# An antibody Fv against a bacterial DUF5615 protein

The surface this antibody covers on its target, a bacterial DUF5615 domain-containing protein, is a patchwork of short helices, a strand and several loops. It offers aromatic and aliphatic side chains interspersed with polar and charged ones.

Target sequence: MLLDEDSQAKYLVNLLQAAGHDVVTVNLVGLMNRPDSVVLDYARQDQRVLLTRNCDDFHELHQTNPIHSGILAVYQNSDVAKNMSYQLIVKAIANLEAAEYKLNNQFVILNQWNY

Starting heavy-chain and light-chain variable domains: VH: DVQLQESGPSLVKPSQTLSLTCSVTGDSISNGAWSWIRKFPGNRLEYMGYVFGRGSASYNPSLKSRISITRDTSKNQYYLDLNSVTTEDTATYYCANFKLDYWGQGTLVTVSA VL: DIVLTQSPATLSVTPGNSVSLSCRASQSIGKVLHWYQQKSHESPRLLIKYSSQLESGIPSRFRGRGRGTRFRLSINSVETEDFGMYFCQQAQNSPSTFGGGTKLEIK

Structure prediction before any mutation:
């Protein structure tokens, strides 16, 4: 997985790694402050699923070129009490895997997989 | 609990634009994504598209040149516009949340001269 | 688009008997298949999500199974309230698509 600038909290990285995911961050690969298109192109070339909180920009990039290894978008609520916790993000990803969801070329609203 | 309600005209003439409103209560439409689905005579269902609460939309390619889905977060409403309708667009139109576990009651729209 | 083929188109059953409805996908969709019931003059109602997960408030006589391209909805001991249309839906690929439906009617 590649975590974008807004999704790379150390606690979330640790939770994802403990769940067995191969995690890199934009900070680790030197892509901080780069355009979202460059971040997505890196994920394409490295065949990584992208986790992002910058949903609208990556949704538009997806509609322009839908070929990638998957985009997991986490929508934030104006009421912060309703936001997905890091634990719920990990749970939602596990639910995707349990459903045998094919992430290739998909833009996924991860909030809908918290069940 | 989330409730959705469709409103708009029941009769539209060919070549005009079909315009519908979905009014949502029990949740803010700024959260998640919101769908339009239609059911043709003969029980065929078609997923038309959805809009994110912040305005980005995704459309069924079969409708791409004719469809627009928009929203107004201040009114907690989202909208369907379908341009250049024909009699083949006669259907019951439903609004629903993205998970499709909450549906409006549906509104029949007839396209006839 | 992923085509979902439901069979049979119509299924006649005496209340108290059990039935099984089929949904076949044109390509693998994992378990990302949902089942809906629609009675006359009502909106669709979600019954089963992700092939086998019963939606809250749905009776346990409904059961879903399958993965890949072949899925089934079973209703044990059909009740009179179960008659109506049943649709499957895939949510693996955009656009999401529905099957043509199975009408469950009294024999």
């Amino acid at each position: 997985m590649l975590l974008d600038e807004d999704s790379q909290a150390k606690y979330l990285v640790n939770l994802l790694q403990a769940a067995g995911h191969d995690v890199v961050t934009v900070n680790l690969v030197g892509l901080m402050n780069r355009p979202d298109s460059v971040v997505l192109d890196y994920a394409r070339q490295d065949q990584r699923v992208l986790l992002t909180r910058n949903c609208d920009d990556f949704h538009e990039l997806h509609q322009t070129n839908p070929i990638h290894s998957g985009i997991l978008a986490v929508y934030q609520n104006s009421d912060v009490a309703k936001n997905m916790s890091y634990q719920l993000i990990v749970k939602a990803i596990a639910n995707l895997e349990a459903a045998e969801y094919k992430l290739n070329n998909q833009f996924v609203i991860l909030n809908q997989w918290n069940y | 609990d989330v409730q959705l309600q469709e409103s708009g005209p029941s009769l539209v003439k060919p070549s005009q634009t079909l315009s519908l409103t979905c009014s949502v209560t029990g949740d803010s439409i700024s959260n998640g994504a919101w769908s339009w689905i239609r059911k043709f005579p003969g029980n065929r269902l078609e997923y038309m598209g959805y809009v994110f609460g912040r305005g980005s939309a995704s459309y069924n390619p079969s409708l791409k040149s004719r469809i627009s889905i928009t929203r107004d977060t201040s009114k907690n409403q989202y909208y369907l516009d379908l341009n250049s309708v024909t009699t083949e667009d006669t259907a019951t139109y439903y609004c629903a949340n993205f998970k499709l576990d909450y549906w409006g009651q549906g509104t029949l729209v007839t396209v006839s001269a | 688009d992923i085509v979902l083929t439901q069979s049979p188109a119509t299924l006649s059953v005496t209340p108290g008997n059990s039935v099984s409805l089929s949904c076949r996908a044109s390509q693998s969709i994992g378990k990302v298949l949902h089942w809906y019931q629609q009675k006359s003059h009502e909106s669709p109602r979600l019954l089963i999500k992700y092939s086998s997960q019963l939606e809250s408030g749905i009776p346990s006589r409904f059961r879903g199974r399958g993965r890949g391209t072949r899925f089934r909805l079973s209703i044990n001991s059909v009740e009179t309230e179960d008659f109506g249309m049943y649709f499957c839906q895939q949510a693996q690929n955009s656009p999401s698509t529905f099957g043509g439906g199975t009408k469950l009617e009294i024999k």

Residues are numbered sequentially along each chain, rather than by an antibody scheme. However plausible they seem, all structures and binding effects here are computed, not measured. Each design is made from, and compared with, the best so far, called the working design.

## The heavy-chain loops

What does heavy-chain Arg54Lys + Lys99Gly do? The pair is predicted to impair binding severely. In the starting design, Arg54 in CDR-H2 rests against target Asp56, and Lys99 in CDR-H3 against target Gln112. The variant cannot be placed reliably on the target, and this design alone cannot show which mutation is responsible.

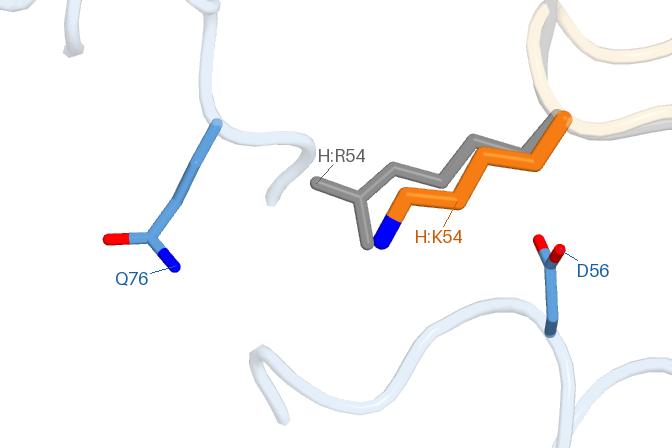
Heavy-chain Arg54Lys, overlaid on the earlier pose near target Asp56 and Gln76, with the old side chain gray, the new one orange and target residues blue. In every panel, a dashed line is a polar contact in that particular model; the text follows the consensus of the predictions, so the two can differ.

How does heavy-chain Asn31Pro + Tyr50Arg fare? It underperforms badly in silico. Asn31 in CDR-H1 lies against target Asn77, while Tyr50 in CDR-H2 only grazes target His59. Proline restricts the backbone and arginine adds a charge, so either could be disruptive, but no dependable bound arrangement emerges to tell them apart.

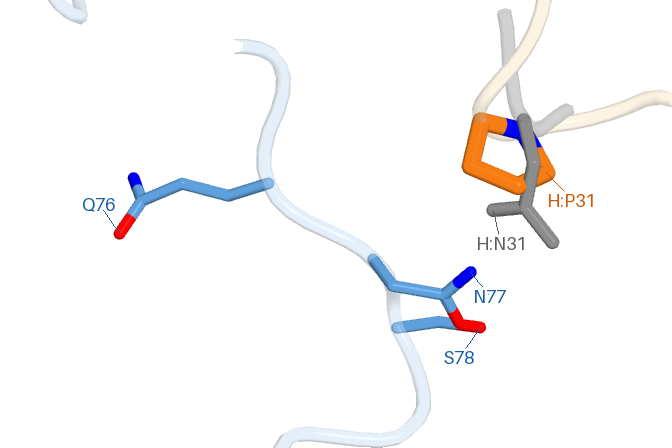
Heavy-chain Asn31Pro, overlaid on the earlier pose near target Gln76, Asn77 and Ser78.

What about heavy-chain Lys99Asn alone? The calculation strongly disfavors it, and the binding mode becomes uncertain. Asparagine is shorter than lysine and uncharged. Since the glycine variant also fares poorly, lysine's reach toward target Gln112, or its charge, seems to matter.

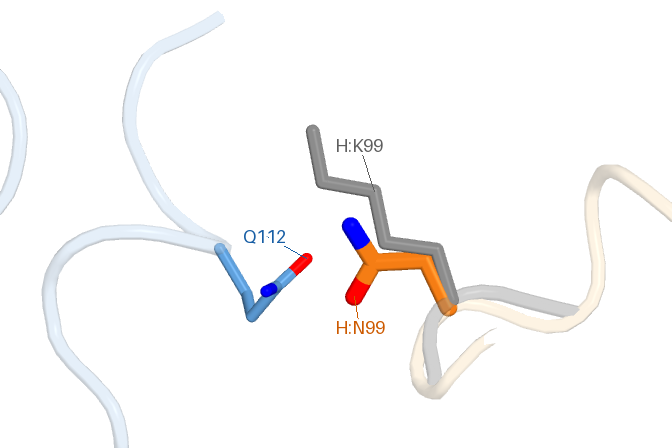
Heavy-chain Lys99Asn, overlaid on the earlier pose near target Gln112.

And heavy-chain Arg54Lys alone? The modelled interface improves, and this becomes the working design. Lysine lies against target Asp56 as arginine did, keeping a positive charge beside the acid, so the contacts do not explain the gain. The result does point to Lys99Gly as the likely liability in the earlier pair.

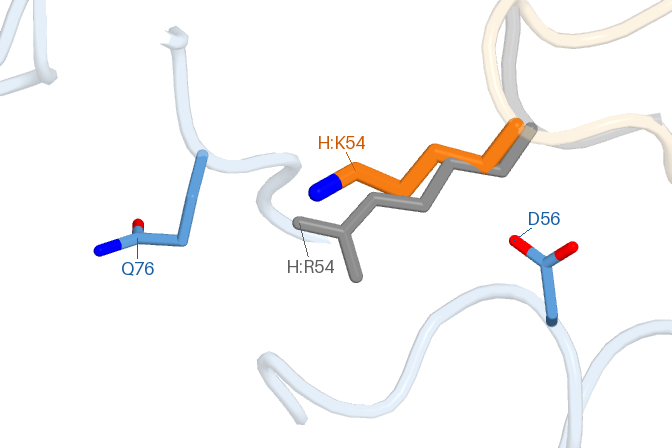
Heavy-chain Arg54Lys with target Asp56 and Gln76.

What follows from heavy-chain Phe98Asn, in CDR-H3? It is predicted to improve binding greatly and is carried forward. Phenylalanine presses on target Ile109 and Gln112, whereas asparagine hardly reaches them. Elsewhere, light-chain Ser28 gains a backbone hydrogen bond with target Lys102, and light-chain Val32 loses contact with target Trp113. Perhaps the ring crowds the interface, and a smaller polar side chain lets the antibody settle better.

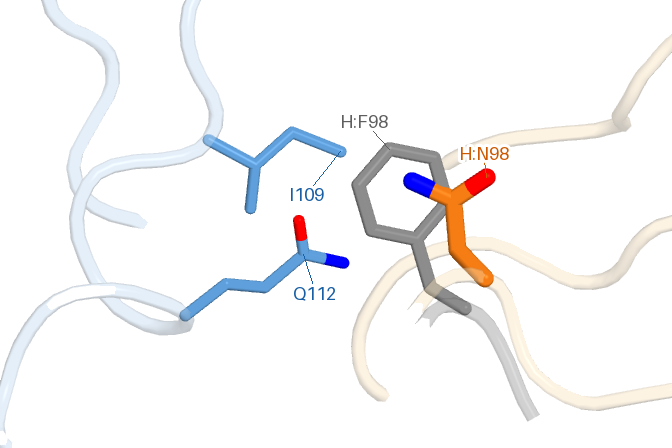
Heavy-chain Phe98Asn with target Ile109 and Gln112.

Where does heavy-chain Tyr50Glu lead? The modelled interface deteriorates sharply. In the working design, Tyr50 both leans on target His59 and hydrogen-bonds to it, while glutamate makes no lasting contact.

The rest of the loop shifts too. Heavy-chain Ser56 trades hydrogen bonds with target His59 and Glu60 for one with Asp56, Phe52 moves from target Cys55 to Tyr75, and Ala57 gains a backbone hydrogen bond with target Gln63. Taken with the earlier arginine variant, this suggests that the site prefers a neutral ring with a hydroxyl to a charged side chain.

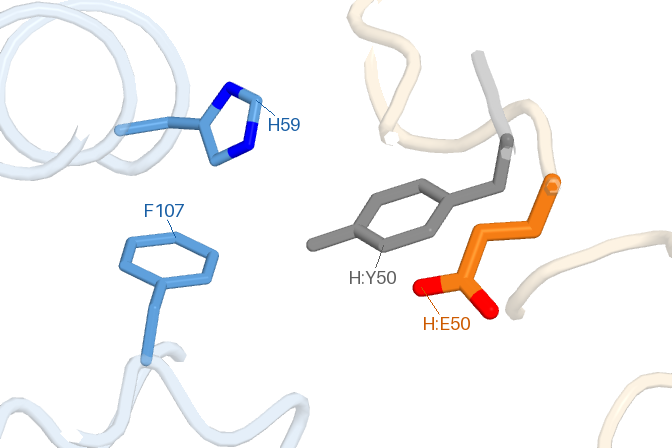
Heavy-chain Tyr50Glu with target His59 and Phe107.

## The CDR1 loops

What happens with light-chain Gly30Leu, in CDR-L1? It is far inferior by the score, and no convincing complex forms in the model. Gly30 only brushes target Ala99, Glu100 and Lys102. There may be no room for a side chain so near this stretch, or the binder's loop may need a backbone shape that glycine adopts most easily.

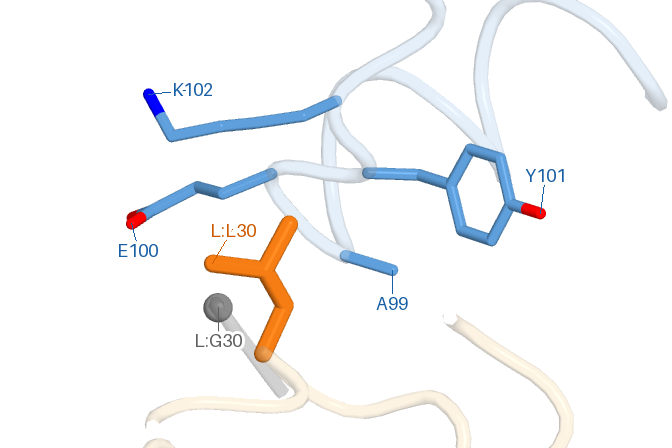
Light-chain Gly30Leu with target Ala99, Glu100, Tyr101 and Lys102.

How does heavy-chain Asn31Glu compare? It is predicted to impair binding. Asn31 now hydrogen-bonds to target Asn77 and to both the side chain and backbone of Ser78. Glutamate rests against target Tyr75 and Asn77 but makes none of those bonds. A short amide can both donate and accept hydrogen bonds, which probably suits this loop better than a longer carboxylate that only accepts them.

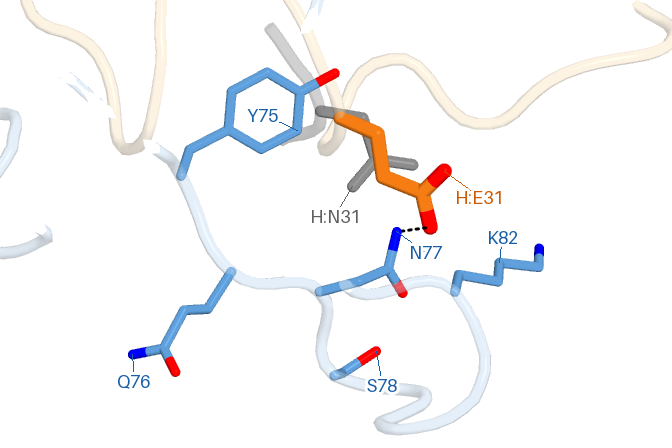
Heavy-chain Asn31Glu with target Tyr75, Gln76, Asn77, Ser78 and Lys82.

## The light-chain loops and the heavy-chain face

What comes of light-chain Gln53Thr + Ala91Pro? The score is essentially unchanged, so the working design stays. In CDR-L2, the shorter threonine gives up glutamine's contact with target Tyr115. In CDR-L3, proline skims target Tyr101 just as alanine does, and light-chain Val32 picks up a contact with target Ala99. Either both mutations matter little or their effects cancel.

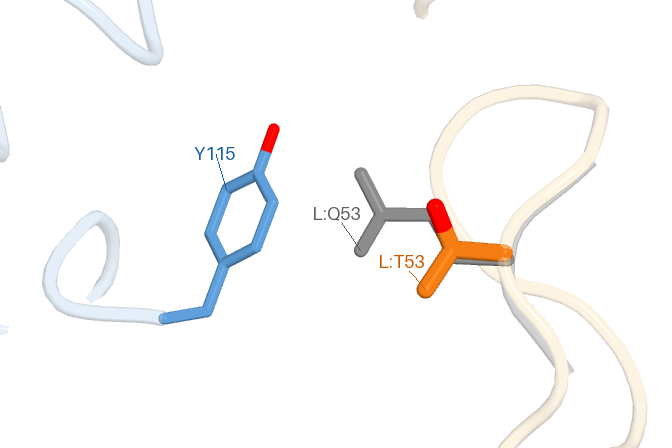
Light-chain Gln53Thr with target Tyr115.

What is the effect of heavy-chain Ala33Arg + light-chain Tyr50Asn? The pair is heavily disfavored by the calculation. Heavy-chain Ala33 in CDR-H1 sits at the edge of contact with target Ile109, and light-chain Tyr50 in CDR-L2 lies against target Trp113 and Tyr115. The variant has no trustworthy pose. A long cation beside isoleucine and a small amide facing aromatic rings are both plausible mismatches, but neither is tested alone.

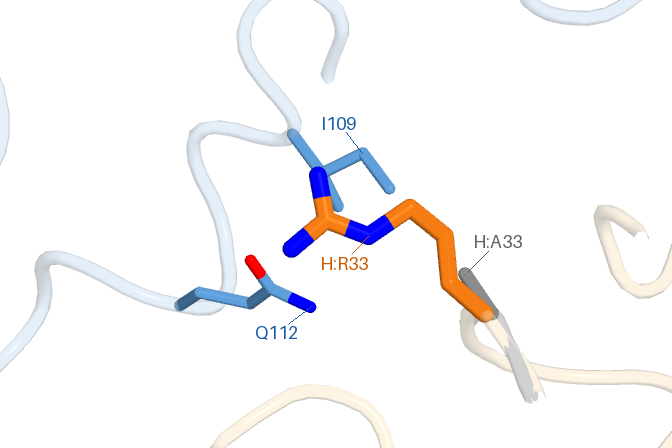
Heavy-chain Ala33Arg, overlaid on the earlier pose near target Ile109 and Gln112.

What does light-chain Ser94Gln, in CDR-L3, bring? Predicted binding is about the same, and the mutation is not kept. Serine makes only glancing contact with target Gln106. Glutamine extends that to Phe107, but so lightly that the extra length appears to add little.

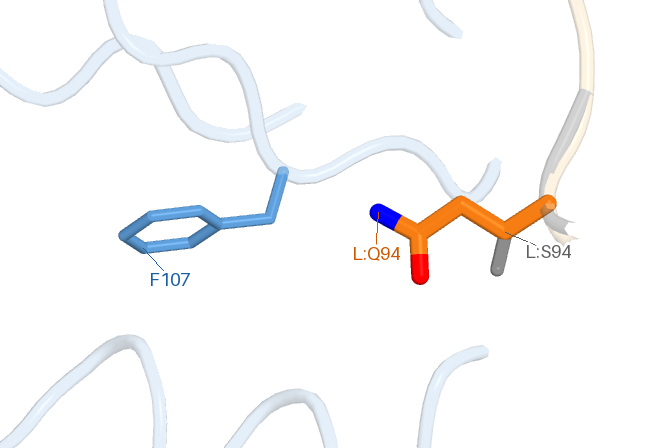
Light-chain Ser94Gln with target Phe107.

How does heavy-chain Gly53Ser + light-chain Tyr50Val perform? It outperforms the working design in silico and replaces it. In CDR-H2, Gly53 scarcely meets target Asp56, whereas serine hydrogen-bonds to it, and the backbone of heavy-chain Gly55 gains a bond to the same residue. Light-chain Val50 settles against target Ala99, in place of tyrosine's contacts with Trp113 and Tyr115.

A hydroxyl suits a carboxylate, and a compact nonpolar group suits alanine. Either could account for the gain, so both are carried forward without separate credit.

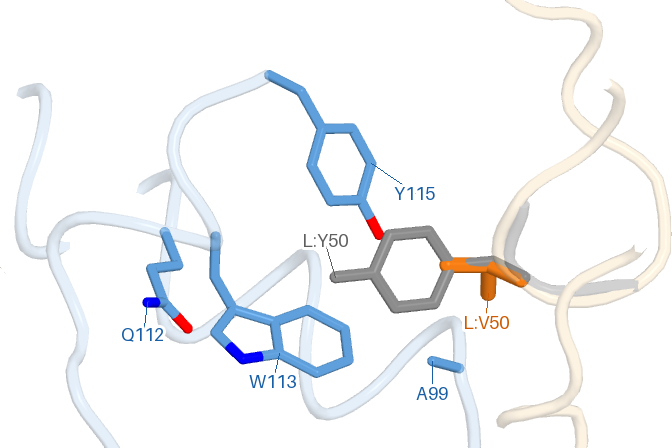
Light-chain Tyr50Val with target Ala99, Gln112, Trp113 and Tyr115.

What about heavy-chain Phe52Tyr, in CDR-H2? The modelled interface deteriorates markedly. Phenylalanine nestles among target Cys55, His59, Phe107 and Ile109, and tyrosine exchanges the Phe107 contact for Tyr75. Heavy-chain Lys54, Gly55 and Ser56 all lose their backbone hydrogen bonds with target Asp56.

Light-chain Val50 gains a contact with target Trp113, and light-chain Gln92 a backbone hydrogen bond with target Gln106, but these do not compensate. The added hydroxyl probably fits poorly in this largely nonpolar pocket and displaces the loop.

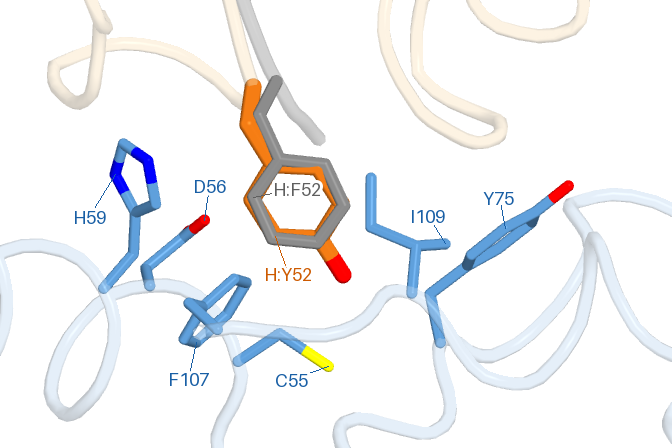
Heavy-chain Phe52Tyr with target Cys55, Asp56, His59, Tyr75, Phe107 and Ile109.

## Around the edges of the interface

Where does light-chain Gln53Ile leave things? The calculation has no clear preference, and glutamine stays. Isoleucine lies against target Tyr115 as glutamine does, while light-chain Val50 adds contacts with target Trp113 and Tyr115. Together with the threonine variant, this suggests an undemanding position.

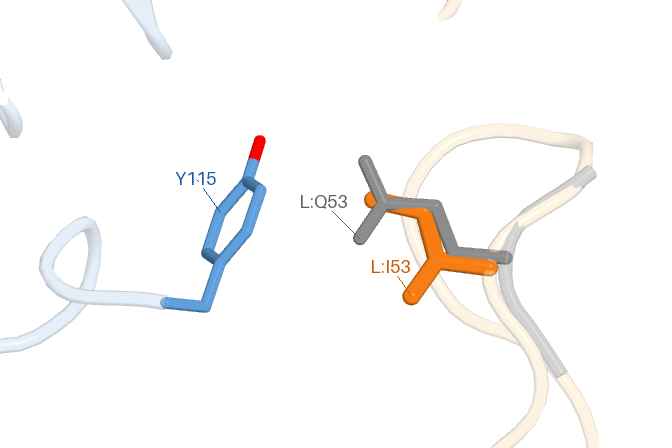
Light-chain Gln53Ile with target Tyr115.

What follows from light-chain Val50Ser + Asn93Tyr? The pair is inferior by the score. Serine loosens valine's contact with target Ala99 and only brushes Trp113 and Tyr115. In CDR-L3, Tyr93 grazes target Lys102 as well as the Gln106 that asparagine skims. Heavy-chain Ser56 also loses its hydrogen bond with target Glu60. Lost nonpolar contact at light-chain position 50 would fit the earlier asparagine variant, although both designs include a second mutation.

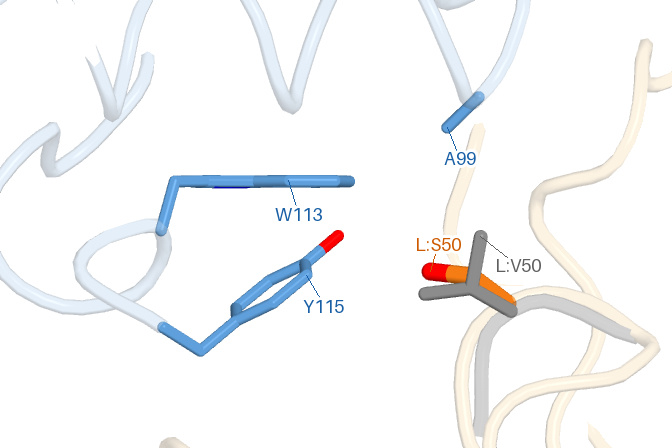
Light-chain Val50Ser with target Ala99, Trp113 and Tyr115.

How does heavy-chain Ser58Gln, in CDR-H2, compare? It performs on a par with the working design in silico and is set aside. Serine lies just within reach of target His59 and Gln63, and the longer glutamine makes firm contact with Gln63. Heavy-chain Asn98 gains a hydrogen bond with target Gln112, while heavy-chain Ser56 stops resting against target Glu60. These changes may simply balance out.

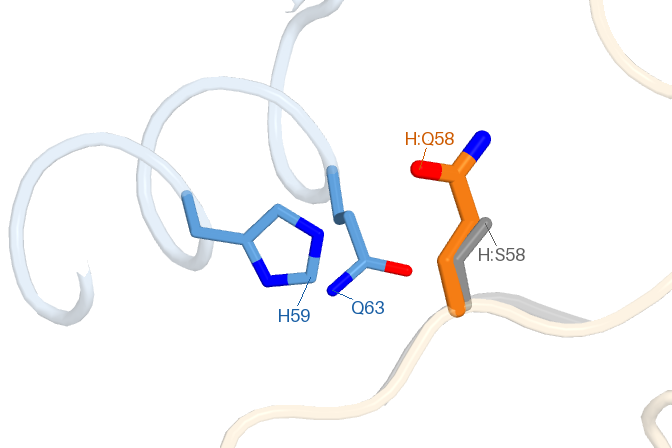
Heavy-chain Ser58Gln with target His59 and Gln63.

What does light-chain Gly30Leu do in the present working design? It is predicted to impair binding severely, as before. Glycine still passes close to target Ala99, Glu100 and Lys102, and leucine again leaves the pose unresolved. The repeat supports the idea of a local limit on space or backbone shape.

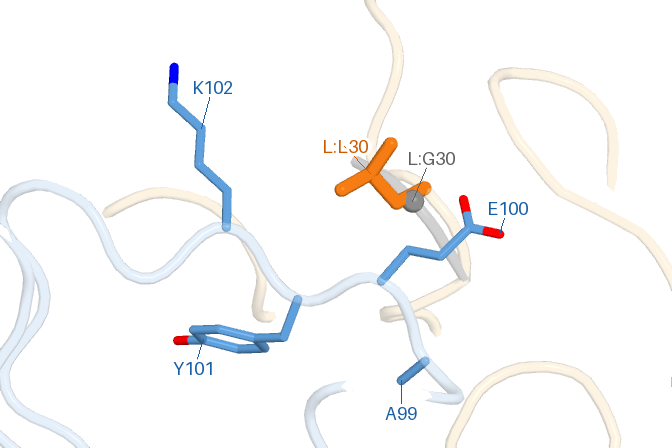
Light-chain Gly30Leu with target Ala99, Glu100, Tyr101 and Lys102.

And light-chain Ser94Ile? The modelled interface is neither clearly better nor worse, so serine remains. Isoleucine loses serine's faint contact with target Gln106, and heavy-chain Gly55 loses its backbone hydrogen bond with target Asp56. With polar and nonpolar replacements both tolerated, this position seems to contribute little.

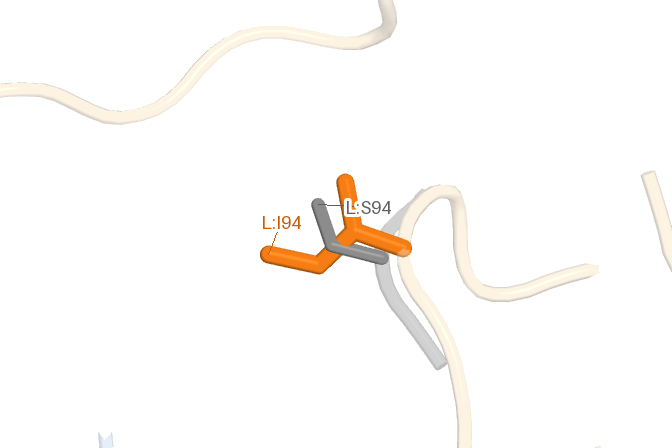
Light-chain Ser94Ile, with no target residue near enough to be drawn.

## The interface as a whole

The best design carries heavy-chain Gly53Ser + Arg54Lys + Phe98Asn and light-chain Tyr50Val. It is far superior to the starting design by the score, and its interface is predicted with confidence.

Final sequences: VH: DVQLQESGPSLVKPSQTLSLTCSVTGDSISNGAWSWIRKFPGNRLEYMGYVFSKGSASYNPSLKSRISITRDTSKNQYYLDLNSVTTEDTATYYCANNKLDYWGQGTLVTVSA VL: DIVLTQSPATLSVTPGNSVSLSCRASQSIGKVLHWYQQKSHESPRLLIKVSSQLESGIPSRFRGRGRGTRFRLSINSVETEDFGMYFCQQAQNSPSTFGGGTKLEIK

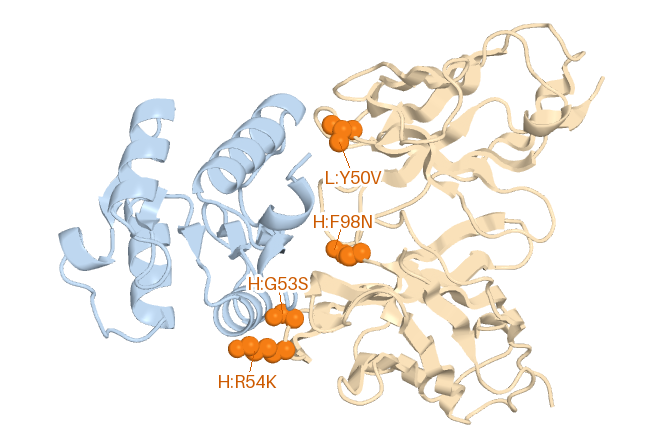
The whole final complex, with the target pale blue, the binder pale orange and side chains that differ from the start as orange spheres.

## What this target wants from a binder

The predictions favor a closely fitted CDR-H2. Heavy-chain Phe52 fills the pocket formed by target Cys55, His59, Phe107 and Ile109, and heavy-chain Tyr50 offers His59 a ring and a hydroxyl. Heavy-chain Ser53, Lys54, Gly55 and Ser56 surround target Asp56 with hydrogen bonds, mostly from the backbone, and Ser56 also bonds to His59 and Glu60.

Elsewhere, the calculation favors a short amide at heavy-chain position 31 for target Asn77 and Ser78, asparagine over phenylalanine at 98, and lysine at 99 against target Gln112.

On the light chain, it favors glycine at 30 and probably a nonpolar residue such as valine at 50, beside target Ala99. Light-chain Ser28, Lys31, Val32 and Gln92 hold the target stretch from Ala99 to Lys102, and framework Arg67 forms a salt bridge with target Glu100, though none of these five is tested by mutation. Light-chain positions 53 and 94 and heavy-chain position 58 tolerate the replacements tried.

The predictions argue against a hydroxyl on heavy-chain Phe52, glutamate at heavy-chain 31 or 50, a shortened side chain at heavy-chain 99, and bulk at light-chain 30.